# Fitting a minibinder to an aromatic surface on SpoIIAA-like

How does a small helical protein cover exposed tryptophans and aliphatic side chains while also satisfying the charged and polar groups beside them? That is the problem posed by this site on SpoIIAA-like, a protein from Pseudomonadota. All structures here are generated by a model, and all binding effects are predicted from them rather than measured.

Target sequence: MINIEETGNLIVVAVIGEFTLDDFRQFEDQVLYQFHFNGEANLLLDLRDMVSYSVDVAWKEIRFMREHGSKINRVAVVTDSQWQVWSAWVSNLFTDADVVVFSDYDEAYGWARI

Starting binder, 85 residues: NEKEKDALIQKIFIQAALGLPVPEKLRKEFKELTDDPIIIKAFEAGIKLNEGKGTPEYEKLDDELYEELKKFMKRFFKKHGIKTQ

Predicted structure:
């Protein structure tokens, strides 16, 4: 399940429980809308409550990043240390973006909105 | 150490899967990092997809990468305690 909020060019995504293919479609729609309206986007990915990750989502992420990855400028990842491997996966997917991992949500939000 | 190897395996694999250049030096480095046939096959599927850009086979190669990605994800992320589908 995801919760998505927008402010300016920043998309704030909170993942709760399983990150499903339907959740990825909602994320994709919001990001593509932001690209259409603003030409670019910044992301805050709040992963503190994420439990599991779908393989089908991993493949869709790879395909999405092949096509649209250059339009993402900043990615703040908010996570506890237990998700280091997944945070590395996120960092590797967003090769054209500045990707920074935070333990503190407010620091991440402040950084990502610039 | 093993965590550093796993991080580098993931980085190089994703680079191939994204269609980014994977020079021969990185291909050789990847083979030094692991001898797991599931991980190696997934990487090779990514290399084949990269080499198949602009050919009629591209979609078939992408389907092959997807099948190998499923095996890679199960093996690699299970090792690190990440629950997958």
């Amino acid at each position: 399940m995801i919760n998505i909020e927008e402010t300016g060019n920043l998309i704030v995504v909170a993942v709760i429980g399983e990150f499903t293919l339907d959740d990825f479609r909602q994320f994709e729609d919001q990001v593509l809308y932001q690209f259409h309206f603003n030409g670019e986007a910044n992301l805050l990915l709040d992963l503190r409550d994420m439990v599991s990750y779908s393989v089908d989502v991993a493949w869709k992420e790879i395909r999405f990043m092949r096509e649209h990855g250059s339009k993402i400028n900043r990615v703040a990842v908010v996570t506890d240390s237990q998700w280091q491997v997944w945070s590395a996966w996120v960092s590797n997917l967003f090769t054209d973006a500045d990707v920074v991992v935070f333990s503190d949500y407010d620091e991440a939000y402040g950084w990502a909105r610039i | 150490n093993e965590k550093e190897k796993d991080a580098l395996i993931q980085k190089i694999f994703i680079q191939a899967a994204l269609g980014l250049p994977v020079p021969e030096k990185l291909r050789k480095e990847f083979k030094e990092l692991t001898d797991d046939p599931i991980i190696i096959k997934a990487f090779e599927a990514g290399i084949k997809l990269n080499e198949g850009k602009g050919t009629p086979e591209y979609e078939k190669l992408d389907d092959e990468l997807y099948e190998e990605l499923k095996k890679f994800m199960k093996r690699f992320f299970k090792k690190h305690g990440i629950k997958t589908q």

The binder meets the target with helix 1, helix 4 and its tail. Each candidate makes one or more swaps in the running best, and swapped residues always belong to the binder.

## Helix 4 and its neighbours

The first candidate puts arginine in place of Glu59, on helix 4. The binder is predicted to bind about as well as before. A salt bridge to target Arg63 gives way to two neighbouring positive charges, so that pairing probably contributes little. The starting design remains the running best.

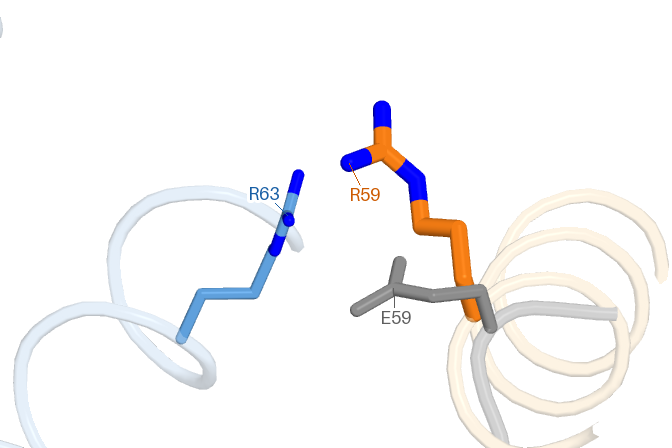
Arginine in place of Glu59 beside target Arg63, with the old side chain gray, the new one orange and target residues blue. Only one of the repeated predictions is pictured each time, with dashes for its possible hydrogen bonds; a bond that most other predictions lack is treated as absent in the text.

Next comes glutamine in place of Met73, which I'd call a loser for predicted binding. Methionine lies against target Tyr53, Val55, Ala58 and Trp89, and glutamine keeps all but Tyr53. A polar amide probably suits this greasy patch less well than a thioether does.

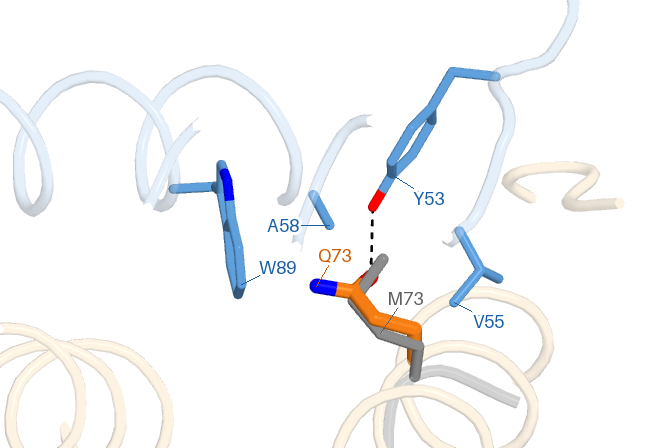
Glutamine in place of Met73, among target Tyr53, Val55, Ala58 and Trp89.

With proline in place of Gln10, phenylalanine in place of Leu69 and asparagine in place of Gln85, the computed outcome is essentially no change. Proline gives up hydrogen bonds to target Trp89 and Asn92, phenylalanine reaches more hydrophobic surface, and asparagine trades a backbone bond to target Tyr53 for a hydrogen bond to target Glu18. Gains and losses may cancel, and none of the swaps is kept.

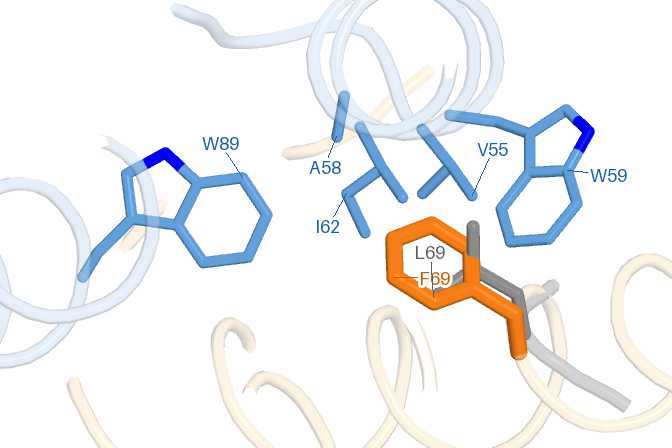
Phenylalanine in place of Leu69, with target Val55, Ala58, Trp59, Ile62 and Trp89.

Lysine in place of Asp62, leucine in place of Tyr66 and isoleucine in place of Phe77 together hurt predicted binding badly. No reliable pose emerges, so only the old contacts offer clues. Lysine brings positive charge where aspartate pairs with target Arg63 and Arg66, while the other swaps remove rings that cover target Trp59 and Trp89.

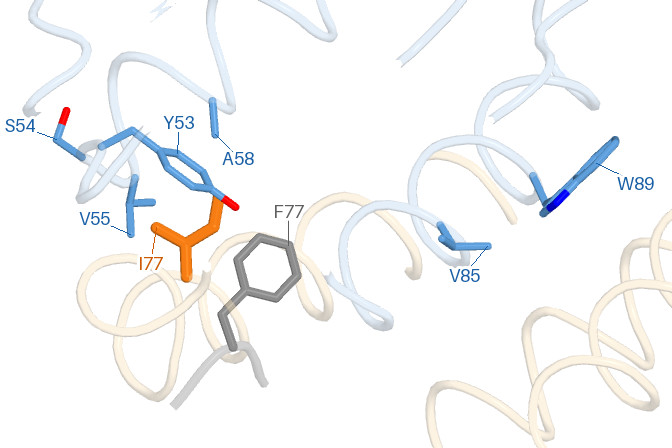
Isoleucine in place of Phe77, near target Tyr53, Val85 and Trp89.

Now take phenylalanine in place of Ile14, isoleucine in place of Leu18, asparagine in place of Tyr66 and glutamate in place of Phe77. Modelled engagement fades sharply, and the binder's placement becomes uncertain. Burying a carboxylate against target Val85 and Trp89 could be costly, but so could losing the tyrosine or reshaping helix 1 near target Leu93.

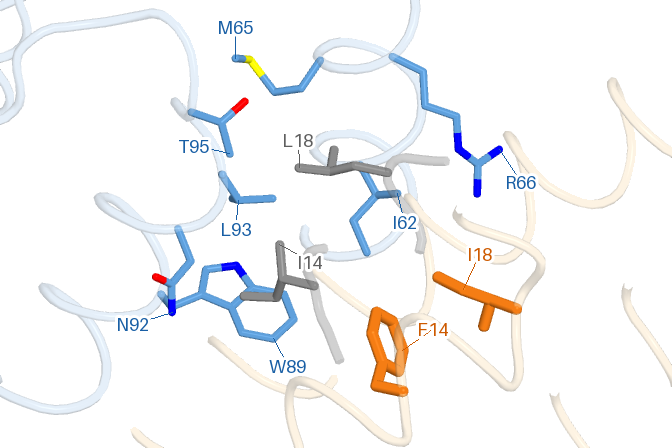
Phenylalanine in place of Ile14 and isoleucine in place of Leu18, laid onto the earlier pose near target Ile62, Trp89 and Leu93.

## Around target Trp89 and Trp59

Phenylalanine in place of Gln10, glutamate in place of Asp62 and glutamine in place of Thr84 make the binder bind worse in the prediction. Glutamate preserves both salt bridges, and position 84 still only grazes the target. The new ring rests on target Ala88 and Trp89 but cannot make glutamine's hydrogen bonds, one plausible source of the loss.

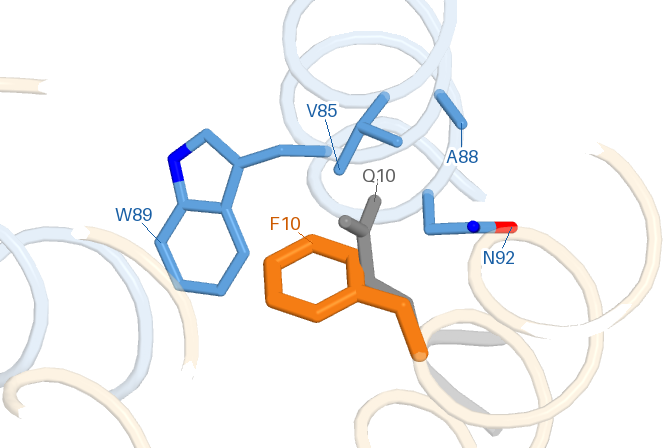
Phenylalanine in place of Gln10, beside target Val85, Ala88, Trp89 and Asn92.

Another candidate combines phenylalanine in place of both Gln10 and Tyr66, leucine in place of Lys11 and glutamate in place of Arg75. I'd call it a heavy loser for predicted binding. It has no dependable pose, but it removes side-chain groups that hydrogen-bond to target Trp89, Asn92 and Asp56, which may loosen both helices at once.

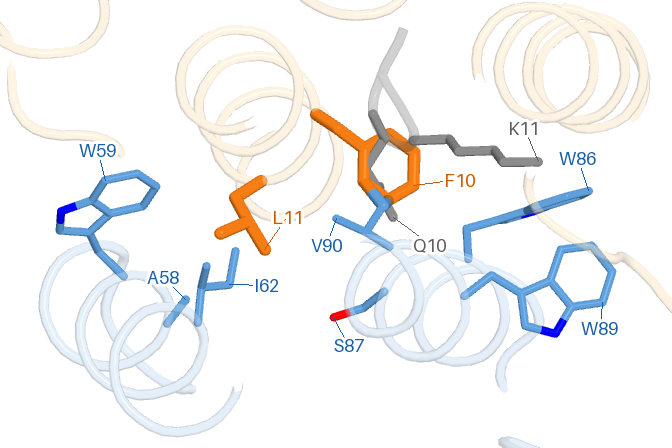
Phenylalanine in place of Gln10 and leucine in place of Lys11, with target Trp59, Ile62, Trp86 and Trp89.

For tryptophan in place of Tyr66, the computed outcome is a loss of engagement. The larger ring still covers target Trp59 and also reaches target Ile62 and Arg63, but the hydrogen bond to target Asp56 disappears, as do some contacts elsewhere. Extra surface apparently does not replace tyrosine's fit and hydroxyl.

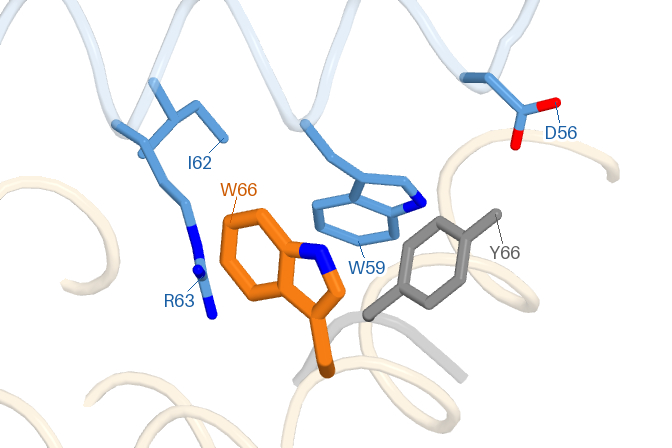
Tryptophan in place of Tyr66, with target Asp56, Trp59, Ile62 and Arg63.

Evaluated alone, phenylalanine in place of Gln10 hurts predicted binding severely, leaving no trustworthy pose. This suggests that the starting design relies on glutamine's hydrogen bonds to target Asn92 and the Trp89 backbone. The same swap costs less alongside binder Glu62 and Gln84, so its effect depends on context in a way the contacts do not explain.

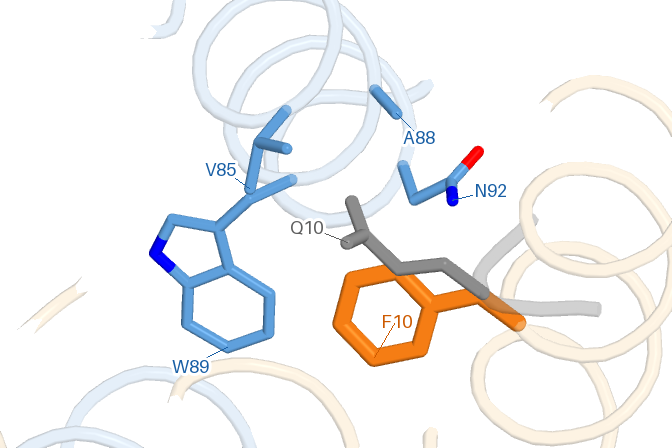
Phenylalanine in place of Gln10, shown with target Ala88, Trp89 and Asn92.

With threonine in place of Ala7, on helix 1, engagement is expected to remain steady. Alanine makes no lasting contact and threonine merely brushes target Asn92, so the position seems peripheral. The starting design is still the running best.

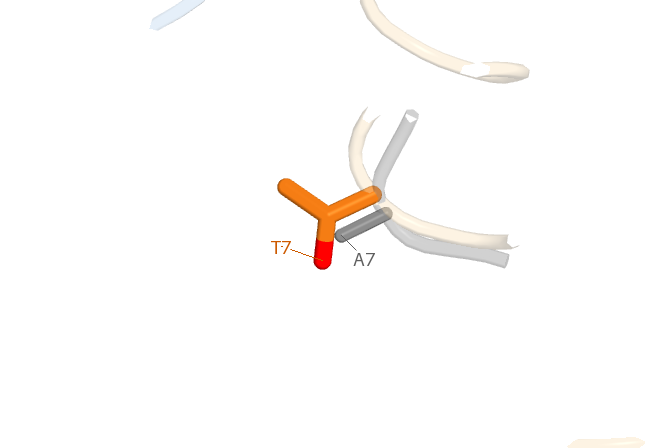
Threonine in place of Ala7, with no target residue near enough to draw.

Leucine in place of Phe13, phenylalanine in place of Tyr66, glutamate in place of Lys70 and isoleucine in place of Thr84 make predicted binding far worse. The model cannot settle on a pose. Deleting the hydroxyl that bonds to target Asp56 while adding negative charge nearby is a possible cause, though no swap is isolated.

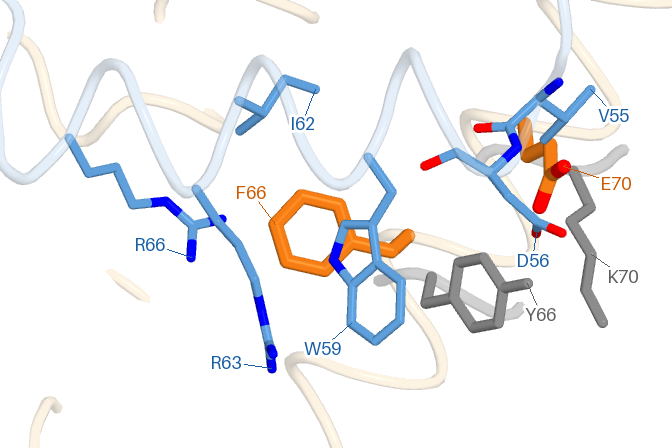
Phenylalanine in place of Tyr66 and glutamate in place of Lys70, laid onto the earlier pose near target Val55, Asp56 and Trp59.

Now consider phenylalanine in place of Leu69 alone, which I'd call a winner for predicted binding. Leucine touches target Trp59 and Ile62; the ring keeps both and extends to target Val55, Ala58 and Trp89. It probably fills this hydrophobic hollow better, even though binder Met73 cedes some contact. Its earlier partners, Pro10 and Asn85, apparently masked the benefit between them. This candidate becomes the running best.

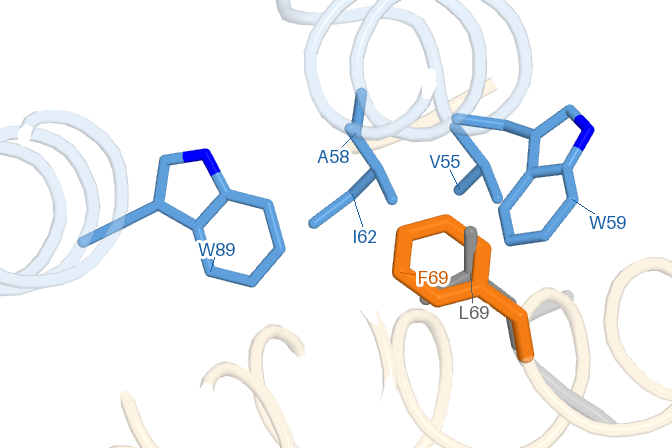
Phenylalanine in place of Leu69, among target Val55, Ala58, Trp59, Ile62 and Trp89.

The modelled outcome of proline in place of Asp62 is a large loss, with no reliable pose. In the running best, aspartate touches target Trp59 and pairs with target Arg63 and Arg66. Proline removes the charge and, lacking a backbone amide hydrogen, may also distort helix 4.

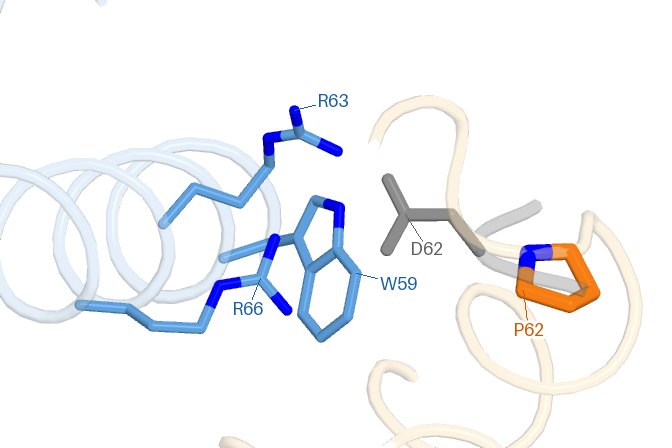
Proline in place of Asp62, with target Trp59, Arg63 and Arg66.

## The tail and the rim of the interface

Tyrosine in place of Gln10, lysine in place of Leu20, histidine in place of Lys70 and serine in place of Gln85 together help predicted binding. Tyrosine lies across target Ala88, Trp89 and Asn92. Lysine, in a loop where leucine hardly reaches the target, adds a salt bridge to target Asp96. Histidine keeps the contact with target Val55, while serine loses glutamine's hydrogen bonds to target Ser52 and Tyr53. The new packing and charge pair may outweigh the lost bonds, but the credit cannot be divided. All four swaps carry forward.

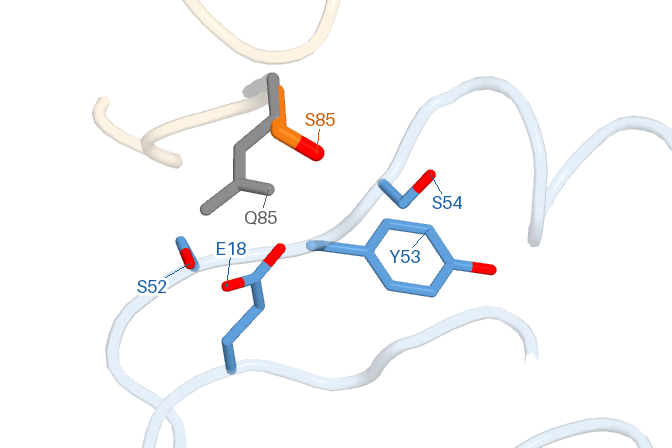
Serine in place of Gln85, beside target Glu18, Ser52, Tyr53 and Ser54.

With aspartate in place of Glu57, methionine in place of Phe77 and asparagine in place of Ser85, engagement is expected to fade. Position 57 stays clear of the target, and asparagine gains a hydrogen bond to target Glu18. Methionine shifts from target Val85 and Trp89 toward Val55 and Trp86, suggesting that a flexible chain is a poor substitute for the ring.

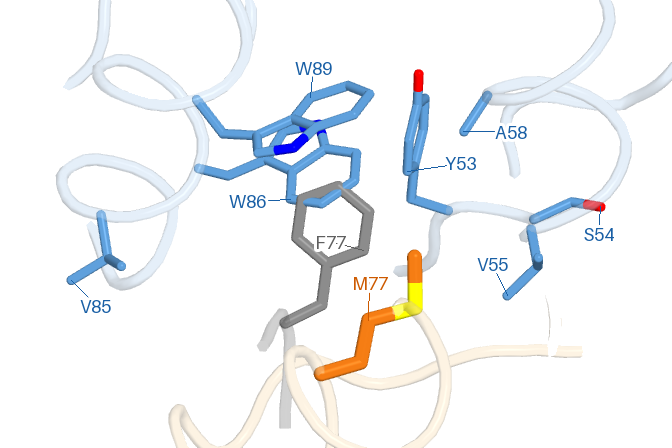
Methionine in place of Phe77, among target Tyr53, Val55, Val85, Trp86 and Trp89.

Phenylalanine in place of Tyr10, lysine in place of His70 and tyrosine in place of His80 make the binder bind better in the prediction. Phenylalanine keeps target Ala88 and Trp89 but lets go of Asn92, while positions 70 and 80 keep their target partners, Val55 and Val85. Elsewhere, binder Met73 and Lys74 pick up target Val55, and binder Phe77 picks up target Trp86. Helix 4 may sit more snugly, though the contacts single out no cause. This becomes the running best, carrying the same Phe10 that the starting design tolerates so poorly.

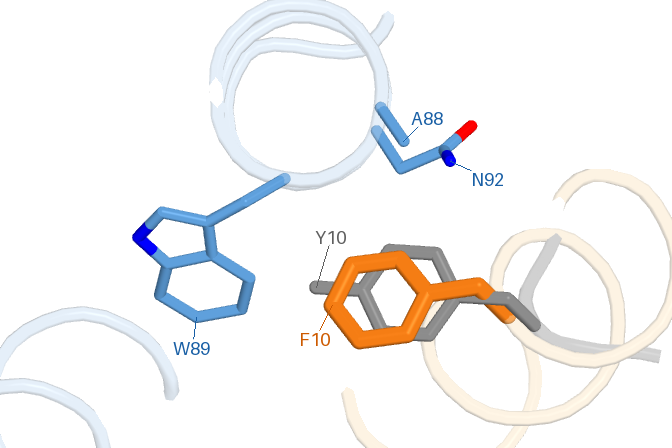
Phenylalanine in place of Tyr10, with target Ala88, Trp89 and Asn92.

Take phenylalanine in place of Lys3, tyrosine in place of Leu65, leucine in place of Phe69 and glutamine in place of Ser85. I'd call this set a loser for predicted binding. Binder Phe3 gains target Gln84 and Val85, but Tyr65 only skims target Trp59, and Leu69 gives up target Ala58 and Ile62, consistent with the earlier preference for a ring there. Ser85, which in the running best hydrogen-bonds to target Glu18 and the backbones of Tyr53 and Val55, yields to a glutamine that bonds only to target Ser52 and Tyr53.

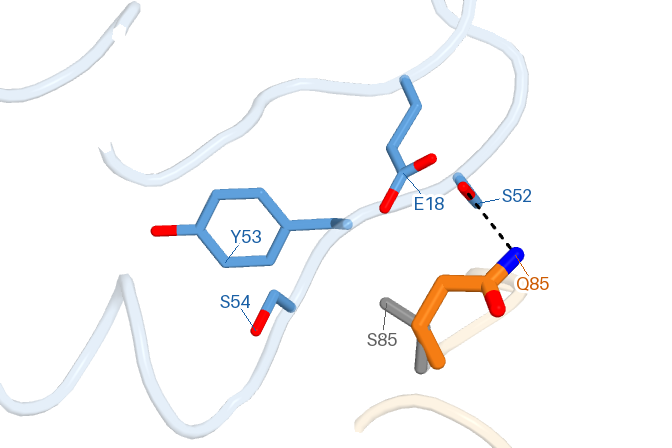
Glutamine in place of Ser85, beside target Glu18, Ser52, Tyr53 and Ser54.

## The whole interface

The best design overall carries Phe10, Lys20, Phe69, Tyr80 and Ser85, with position 70 back at its original lysine. It is predicted to bind far better than the start, through a confidently modelled interface.

Final sequence: NEKEKDALIFKIFIQAALGKPVPEKLRKEFKELTDDPIIIKAFEAGIKLNEGKGTPEYEKLDDELYEEFKKFMKRFFKKYGIKTS

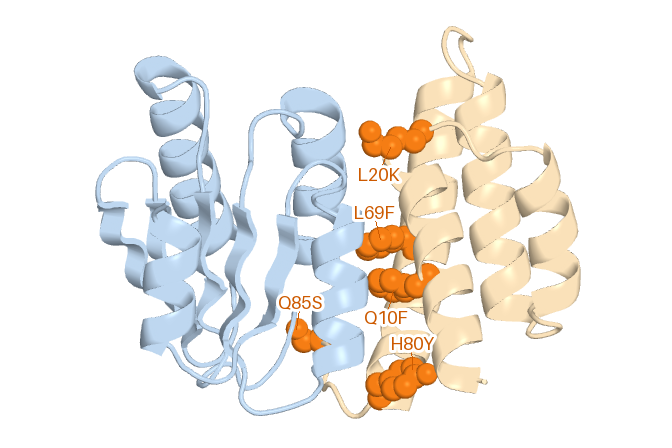
The final complex, with the target pale blue, the binder pale orange and the side chains that differ from the start as orange spheres.

The predictions favor a hydrophobic face on helix 4: phenylalanine at 69 against target Ala58, Trp59 and Ile62, methionine at 73 against target Val55 and Trp89, and phenylalanine at 77 among target Tyr53, Val85, Trp86 and Trp89. Beside that face, they favor tyrosine at 66 to hydrogen-bond with target Asp56, and an acidic residue at 62 to pair with target Arg63 and Arg66.

On helix 1, Ile14 and position 10 cover target Trp89. Glutamine at 10 suits the starting design, while an aromatic ring is favored only in company with the later swaps. The tail pairs its backbone with target Tyr53 and Val55. Binder Lys20, Tyr80 and Ser85 are supported only as members of groups, and the Lys20 salt bridge is absent from the final model.

The predictions argue against a polar amide at 73, proline at 62 and tryptophan at 66. With less certainty, since those swaps come in groups, they also disfavor positive charge at 62, other replacements for Tyr66 and removing the ring at 77.